# Designing a Minibinder for Single-Stranded DNA-Binding Protein

The target is single-stranded DNA-binding protein.

Target sequence: MNKCTQIGRLTKDPETRILAGDNSVTKFTLAVQRRGKKDVADFIPCVAFGKTGEIISAHCKKGAKIGVNGHLQSGSYKAQDGTMKYTLDLIVDEFEFCDSIQR

Starting binder design: GGGLLFFAEANLNEKQIDEYADQLVEMNKVMNKLPKDSPRRMALLYTMLQMWKAHPEVVDRAEEKIAELRRQ

Predicted starting complex, target first:
Amino acid sequence: MNKCTQIGRLTKDPETRILAGDNSVTKFTLAVQRRGKKDVADFIPCVAFGKTGEIISAHCKKGAKIGVNGHLQSGSYKAQDGTMKYTLDLIVDEFEFCDSIQR
Amino acid sequence: GGGLLFFAEANLNEKQIDEYADQLVEMNKVMNKLPKDSPRRMALLYTMLQMWKAHPEVVDRAEEKIAELRRQ
């Protein structure tokens, strides 16, 4: 079973790349406060594909609070400096805006 | 996806950038034929993500190529 839930605030505006149509990828990072640790956050890299990411990107800026559900996916790539970078991304399946503004 | 997995090199020359960008263009064509929530389409989007992290210049070139094809 691979399930992950996080509630946190975006550290920066989301970044989105679109090749064409709904072939889009959105990246963002959530700062999640560590329980019992004032001023300590864990930084959770999140990825959303297609419309899910486009909605997040359209409505969220740096500091926005969002709840996400999904799964963790590991990977790797070779950075331009020649080093291997190992990644662990939360792939977003569902989300909810957590700010107090209602629509 | 098979066949479209790329292995990032530290530095890409212009020929390599162009070749990888062509692969992304073909991958985009395949994705356009798949259902939006298919596991295969998601796997191809994840491949795009890893290329974006490794060599954003390849993704830039692929976007340029797609835009050019649309003008023809």

Every structure and outcome here is a prediction model's view of the interface, not a laboratory measurement.

## Step 1: W52N

What happens when the binder's broadest side chain becomes a small polar one? Trp52, on helix 2, lies across the target's Glu15, Thr16, Arg17, Val25 and Lys27. The swap is W52N.

The modelled interface deteriorates badly, and the working design stays as it is. The model can no longer place the binder with confidence, so Asn52 has no contacts worth reading. Asparagine is probably too small and too polar to cover the surface that the indole ring covered.

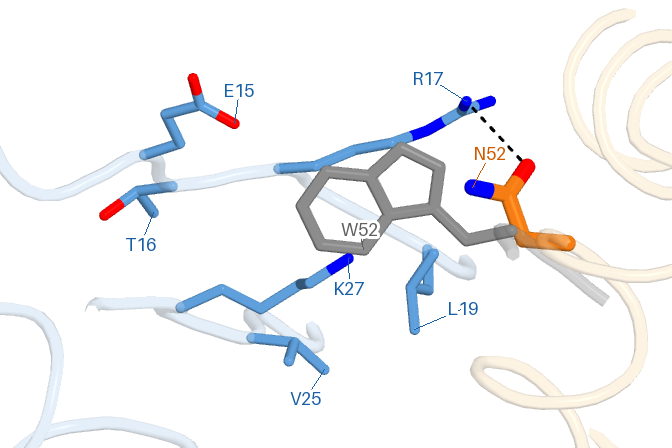
Close-up of W52N, with the old side chain in gray, the new one in orange and target residues including Arg17, Val25 and Lys27 in blue. Dashes in these pictures mark polar contacts in a single prediction; only those that persist from model to model count as bonds in the text.

## Step 2: Q50E, W52F, E57Y and D60L

Would a smaller aromatic ring do at position 52, if three other residues change too? On helix 2, Gln50 hydrogen-bonds to the backbone of the target's Ser76, and Trp52 covers the patch described above. On helix 3, Glu57 hydrogen-bonds to Gln80 and Asp60 forms a salt bridge with Arg17. The swaps are Q50E, W52F, E57Y and D60L.

Together they rank far lower, and none is kept. Again no trustworthy placement emerges. D60L removes the negative charge facing Arg17, which may contribute, but the four swaps can't be separated.

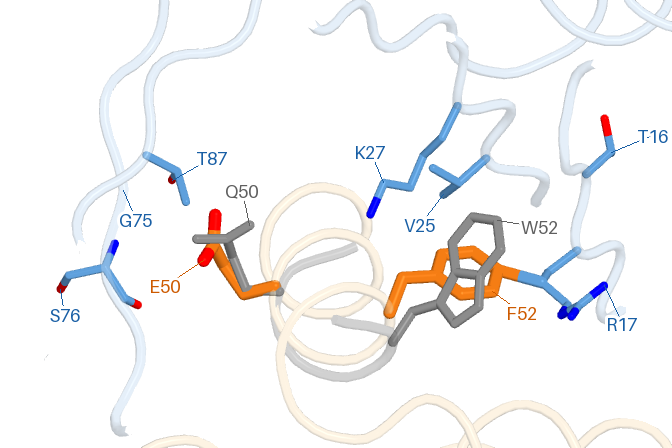
Close-up of W52F and Q50E, near the target's Arg17, Val25, Lys27 and Ser76.

## Step 3: A54T

Is there room for a slightly larger side chain at the end of helix 2? Ala54 sits against the target's Tyr77. The swap is A54T.

The calculation disfavors it, and alanine stays. Thr54 still touches Tyr77, but its neighbors suffer: Gln50 loses its hydrogen bond to the Ser76 backbone, Lys53 loses its packing on Tyr77, and Glu57 loses its hydrogen bond to Gln80. The extra bulk may be pushing the surrounding residues out of place.

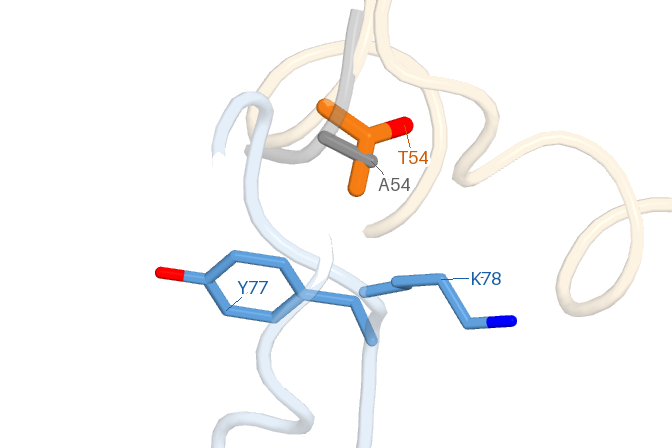
Close-up of A54T, beside the target's Tyr77 and Lys78.

## Step 4: E57Q

Does the charge on Glu57 matter, or only its shape? This helix 3 residue hydrogen-bonds to the target's Gln80. The swap, E57Q, keeps the size nearly constant and removes the negative charge.

This one ranks higher, and Gln57 joins the working design. Yet the new side chain only grazes Gln80, and the hydrogen bond is gone. The visible contacts therefore don't explain the gain; losing the charge may help in a way they don't show.

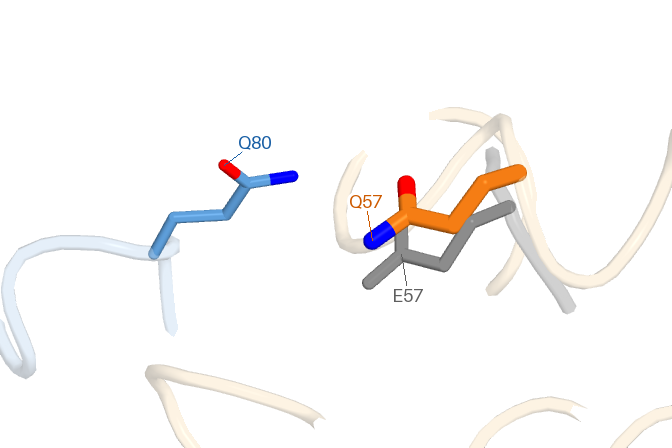
Close-up of E57Q, near the target's Gln80.

## Step 5: A54Q

What about a long, flexible side chain at position 54? In the working design Ala54 still rests on the target's Tyr77. The swap is A54Q.

Binding is predicted to weaken greatly, so alanine remains. Gln54 reaches Tyr77, and Leu49 gains packing on Lys27, but Gln50 loses its hydrogen bond to the Ser76 backbone and Lys53 its packing on Tyr77. As with threonine, the likely problem is size.

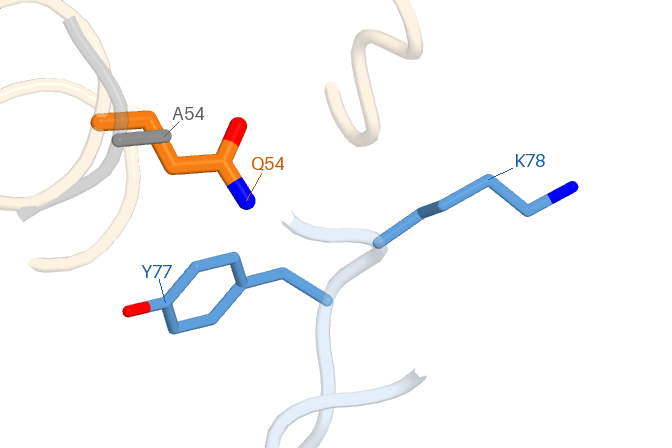
Close-up of A54Q, beside the target's Tyr77 and Lys78.

## Step 6: L24I, K53F, D60E and E63P

Can position 53 trade its charge for an aromatic ring, alongside three more changes? Lys53, on helix 2, packs on the target's Tyr77 and forms a salt bridge with Asp89. Leu24, on helix 1, just reaches Leu19. On helix 3, Asp60 pairs with Arg17, while Glu63 lies at the edge of Arg17, Ile18 and Leu19. The swaps are L24I, K53F, D60E and E63P.

The set ranks far lower and is dropped. The binder has no reliable placement. Phenylalanine can't form the salt bridge with Asp89, and proline tends to disrupt helices; either could contribute, but nothing here isolates them.

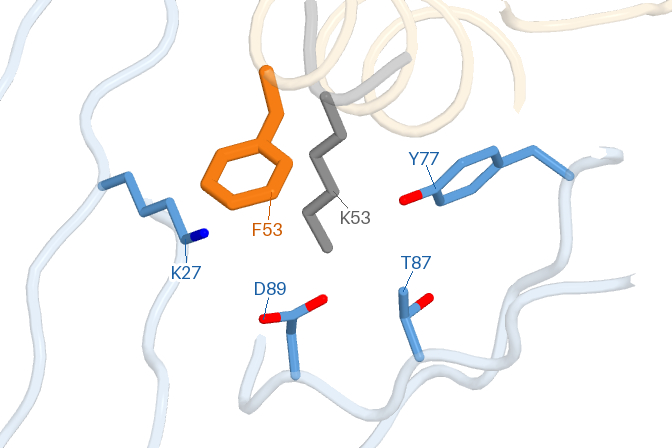
Close-up of K53F, near the target's Lys27, Tyr77, Thr87 and Asp89.

## Step 7: M31I, N32R, L45M and A54V

How much reshaping can the contacts around the target's Asn23 absorb? On helix 1, Met31 packs on Asn23 and Asn32 hydrogen-bonds to it. On helix 2, Leu45 packs on Asn23, Val25 and Phe49, and Ala54 on Tyr77. The swaps are M31I, N32R, L45M and A54V.

The modelled interface deteriorates sharply, and the working design is unchanged. The binder shifts on the target. Ile31 keeps no lasting contact, Arg32 only skirts Gly21, and Met45 loses Val25 while holding Asn23 and Phe49. Val54 still meets Tyr77. Elsewhere, Asn28 leaves Leu19, Lys36 loses its salt bridge with Asp22, and Tyr46 gives up Phe49 for a hydrogen bond to Asp89. Which swap starts the shift is unclear.

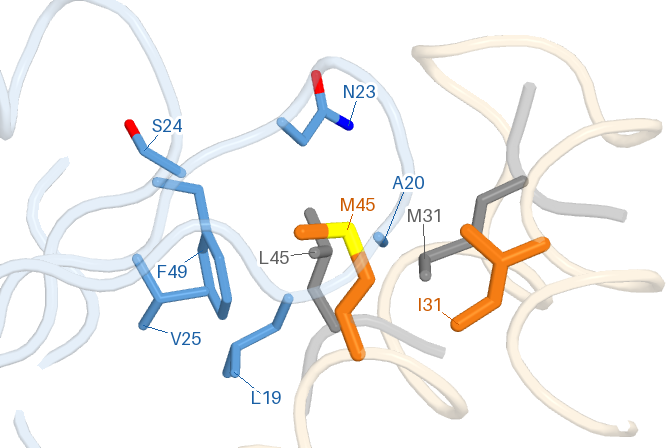
Close-up of L45M and M31I, near the target's Leu19, Asn23, Val25 and Phe49.

## Step 8: A8V

Does added bulk matter in the binder's leading loop? Ala8 comes only marginally close to the target's Lys78. The swap is A8V.

The ranking hardly moves, and alanine is kept. Val8 has the same marginal approach to Lys78. A residue with so little contact probably has little to gain or lose.

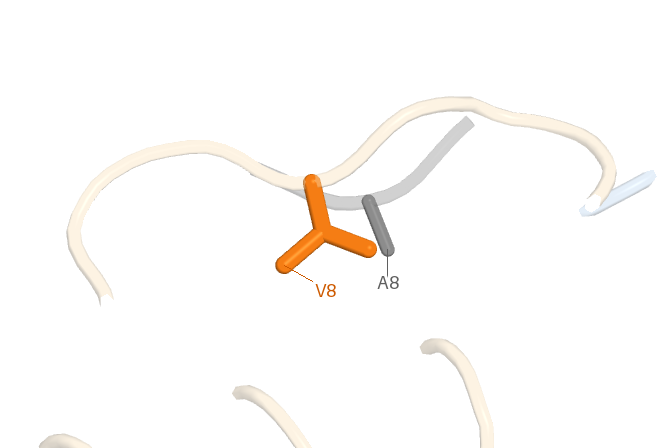
Close-up of A8V, where no target residue is close enough to be drawn.

## Step 9: F7R

What if a greasy residue in that same loop becomes a charged one? Phe7 has only a fringe contact with the target's Ser76. The swap is F7R.

The calculation sees no real difference, so Phe7 stays. Arg7 makes no lasting contact. Even a drastic change of chemistry seems to count for little this far from the main contacts.

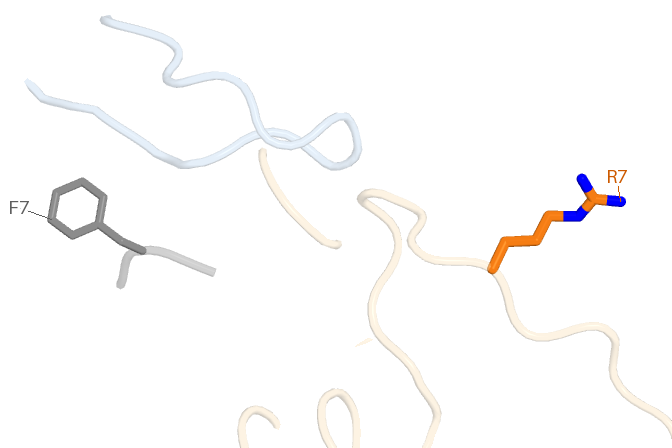
Close-up of F7R, with the old binder laid onto the new pose and no target residue close enough to be drawn.

## Step 10: P56L

Can the proline at the start of helix 3 be replaced? Pro56 only brushes the target's Gln80. The swap is P56L.

It ranks far lower, and proline stays. The model loses its confident placement of the binder. So slight a contact can't account for that; proline's rigidity may help hold the binder's own shape.

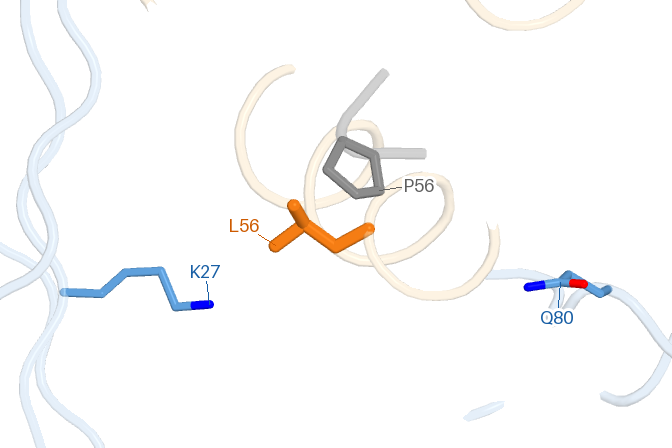
Close-up of P56L, near the target's Lys27 and Gln80.

## Step 11: L24M, N28D, L45V and D60E

Could four modest-looking swaps be tolerated together? On helix 1, Leu24 is at the margin of the target's Leu19, while Asn28 packs on Leu19 and hydrogen-bonds to Asn23 and to the backbone of Ala20. Leu45, on helix 2, packs on Asn23, Val25 and Phe49; Asp60, on helix 3, pairs with Arg17. The swaps are L24M, N28D, L45V and D60E.

They are strongly disfavored by the calculation, and none carries forward. No dependable pose remains to examine. Valine is smaller than leucine and may fill the space at position 45 less well, but the blame can't be assigned.

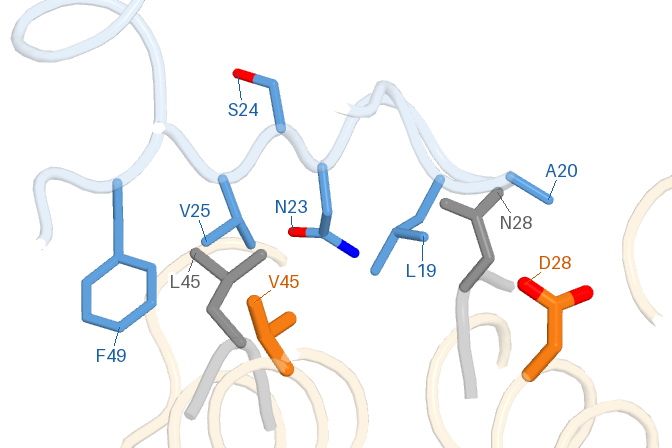
Close-up of L45V and N28D, near the target's Leu19, Asn23, Val25 and Phe49.

## Step 12: K36R

Are lysine and arginine interchangeable opposite an acid? Lys36, in the loop between helices 1 and 2, forms a salt bridge with the target's Asp22. The swap is K36R.

The two rank about level, and lysine stays. Arg36 makes the same salt bridge, which fits a site where positive charge is the main requirement.

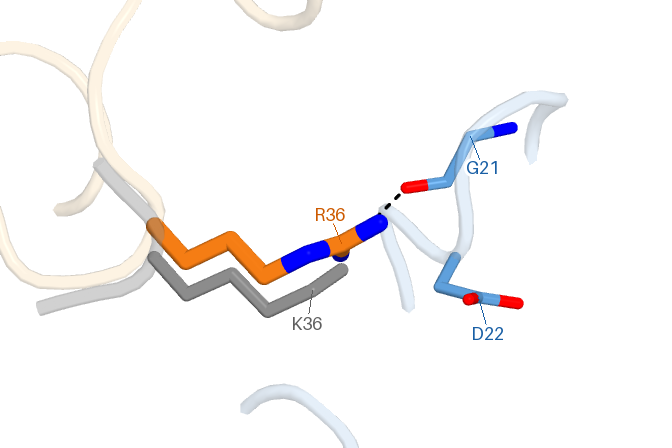
Close-up of K36R, near the target's Gly21 and Asp22.

## Step 13: N32L

Does the hydrogen bond from Asn32 earn its place? From helix 1, this side chain bonds to the target's Asn23. The swap, N32L, makes that impossible.

No meaningful change is predicted, and Asn32 remains. Leu32 lies only loosely near Ala20 and Asn23. Meanwhile, Asn28 gains a hydrogen bond from its backbone to Asn23, and Arg41 gains one to the backbone of Asp22. These may compensate for the lost bond.

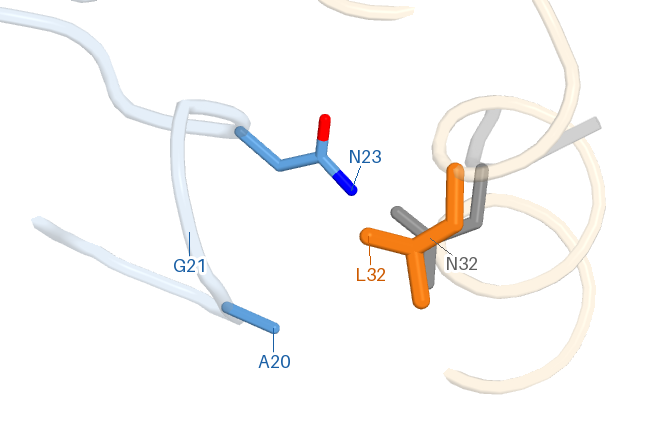
Close-up of N32L, near the target's Ala20, Gly21 and Asn23.

## Step 14: E63D

If the charge is kept, does length matter? Glu63, on helix 3, sits at the fringe of the target's Arg17, Ile18 and Leu19. The swap, E63D, shortens the acid.

Binding is predicted to be much weaker, so glutamate stays. Asp63 keeps the same light contacts, but Met48 loses its packing on Arg17 and Val25, though Leu49 gains Lys27. The shorter side chain may fit this edge less well.

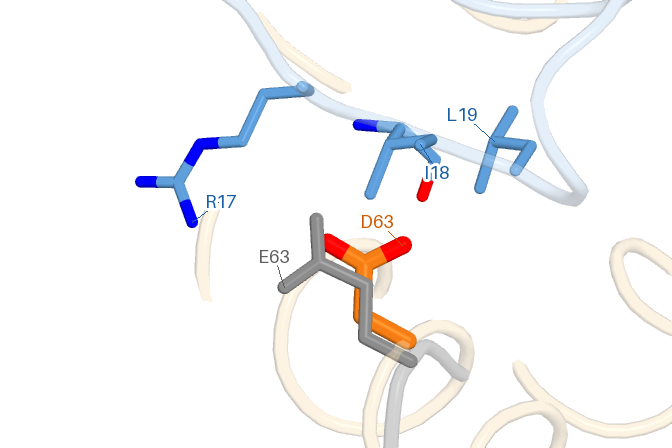
Close-up of E63D, near the target's Arg17, Ile18 and Leu19.

## Step 15: Y46Q

Can a polar chain stand in for a tyrosine in the middle of helix 2? Tyr46 packs on the target's Phe49, Gln73 and Ile91. The swap is Y46Q.

It ranks lower, and tyrosine is retained. Gln46 still packs on Phe49 and hydrogen-bonds to Gln73, but loses Ile91. Phe7 now packs on Tyr77 and pairs backbone to backbone with Lys78, while the Asn28 backbone bonds to Asn23. Those gains don't rescue the ranking, perhaps because glutamine is more polar than this greasy surface suits.

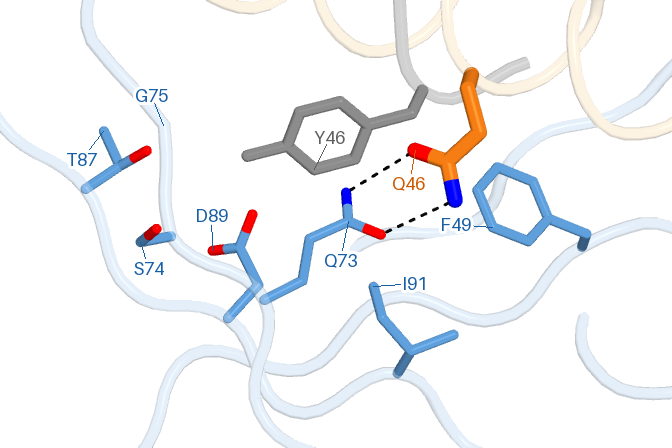
Close-up of Y46Q, near the target's Phe49, Gln73, Asp89 and Ile91.

## Step 16: Y46H

Then would a smaller ring serve better at the same position? Tyr46 has the same three partners: Phe49, Gln73 and Ile91. The swap is Y46H.

The modelled interface deteriorates by a wide margin, and Tyr46 stays. Oddly, His46 keeps all three partners and adds a hydrogen bond to Gln73, with the same gains at Phe7 and Asn28 as before. The contacts don't explain the drop. Histidine, like glutamine, is more polar than tyrosine's ring, which may be part of it.

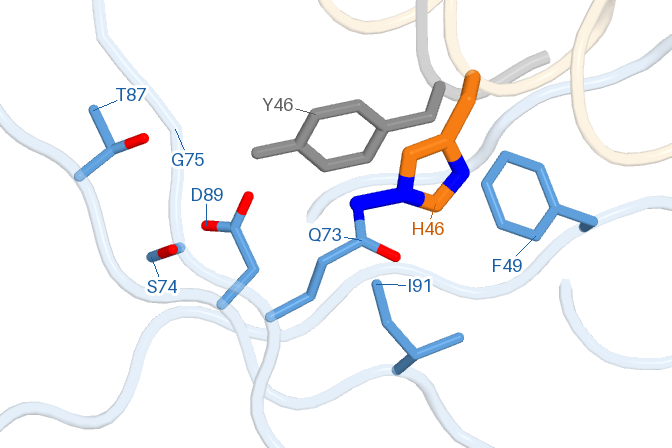
Close-up of Y46H, near the target's Phe49, Gln73, Asp89 and Ile91.

## Step 17: R41K

Lysine and arginine are level at position 36; are they at position 41? Arg41, on helix 2, hydrogen-bonds to the target's Asn23 and to the backbone of Gly21. The swap is R41K.

This version ranks higher, and Lys41 enters the working design. It keeps the bond to Asn23 and forms a salt bridge with Asp22, while Lys36 loses its own. The direct charge pairing from helix 2 may be what helps.

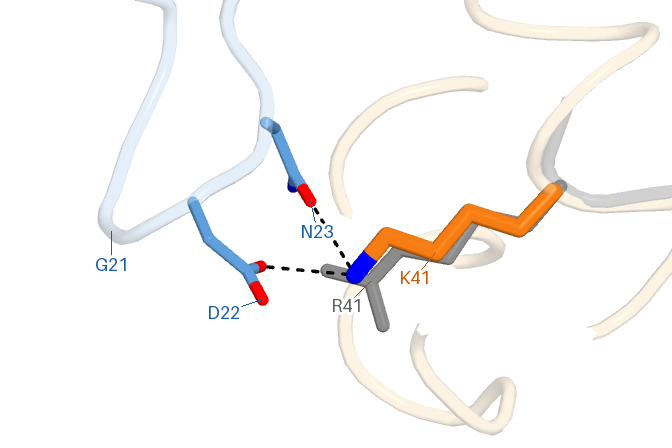
Close-up of R41K, near the target's Gly21, Asp22 and Asn23.

## Step 18: F7K, K53R, I66V and R70E

What does a mixed set do, with one swap at a central contact and three toward the edges? Lys53, on helix 2, packs on the target's Tyr77 and pairs with Asp89. Phe7, in the leading loop, is just within reach of Lys78. On helix 3, Ile66 packs on Leu19 and Arg70 barely approaches it. The swaps are F7K, K53R, I66V and R70E.

The set is predicted to strengthen binding, and all four are adopted. Arg53 keeps Tyr77 and Asp89 and adds Thr87, despite lying near the like-charged Lys27. Lys7 has no lasting contact; Val66 and Glu70 stay at the margins, near Leu19 and Ala20 and near Ala20 respectively. Leu45 gains Ser24, and Tyr46 loses Ile91. Arginine's larger reach may help at position 53, but the set doesn't isolate it.

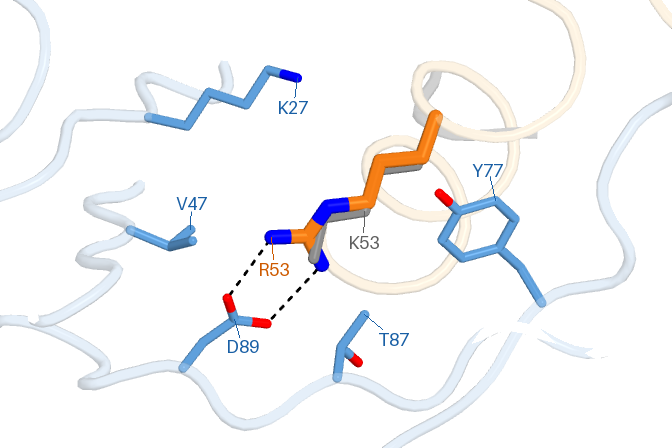
Close-up of K53R, near the target's Lys27, Tyr77, Thr87 and Asp89.

The working design is now the best overall, and it ranks far higher than the starting one. It carries F7K, R41K, K53R, E57Q, I66V and R70E.

Final binder design: GGGLLFKAEANLNEKQIDEYADQLVEMNKVMNKLPKDSPRKMALLYTMLQMWRAHPQVVDRAEEKVAELERQ

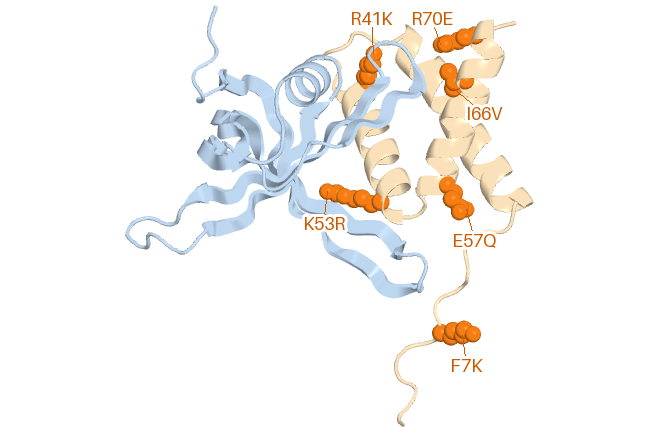
The whole final complex, with the target in pale blue, the binder in pale orange and the side chains that differ from the start as orange spheres.

## What this target wants from a binder

The predictions favor a binder whose helix 2 carries most of the interface. Position 52 wants a broad aromatic: tryptophan covers the target's Glu15 to Arg17, Val25 and Lys27, and asparagine fails there. Position 46 favors tyrosine over glutamine or histidine. Leu45, Met42 and Met48 supply greasy contact around Val25 and Phe49, though position 45 was changed only in groups.

Position 54 should stay small. Threonine and glutamine both rank lower, and valine appears only in a failed group.

Charge needs matching. Lysine at 41 suits Asp22 and Asn23, while position 36 accepts lysine or arginine. A long, positive side chain at 53 faces Asp89, with arginine's advantage over lysine still unproven. Opposite Arg17, acids at 60 and 63 look sensible; glutamate beats aspartate at 63, while position 60 was never tested alone. At 57, neutral glutamine is favored over glutamate.

Pro56 is worth keeping despite its slight contact. Positions 7, 8 and 32 tolerated single swaps, so they offer freedom but little evident gain.

Above all, avoid shrinking Trp52, enlarging Ala54, or judging a swap by its contacts alone: His46 kept its partners and still ranked far lower.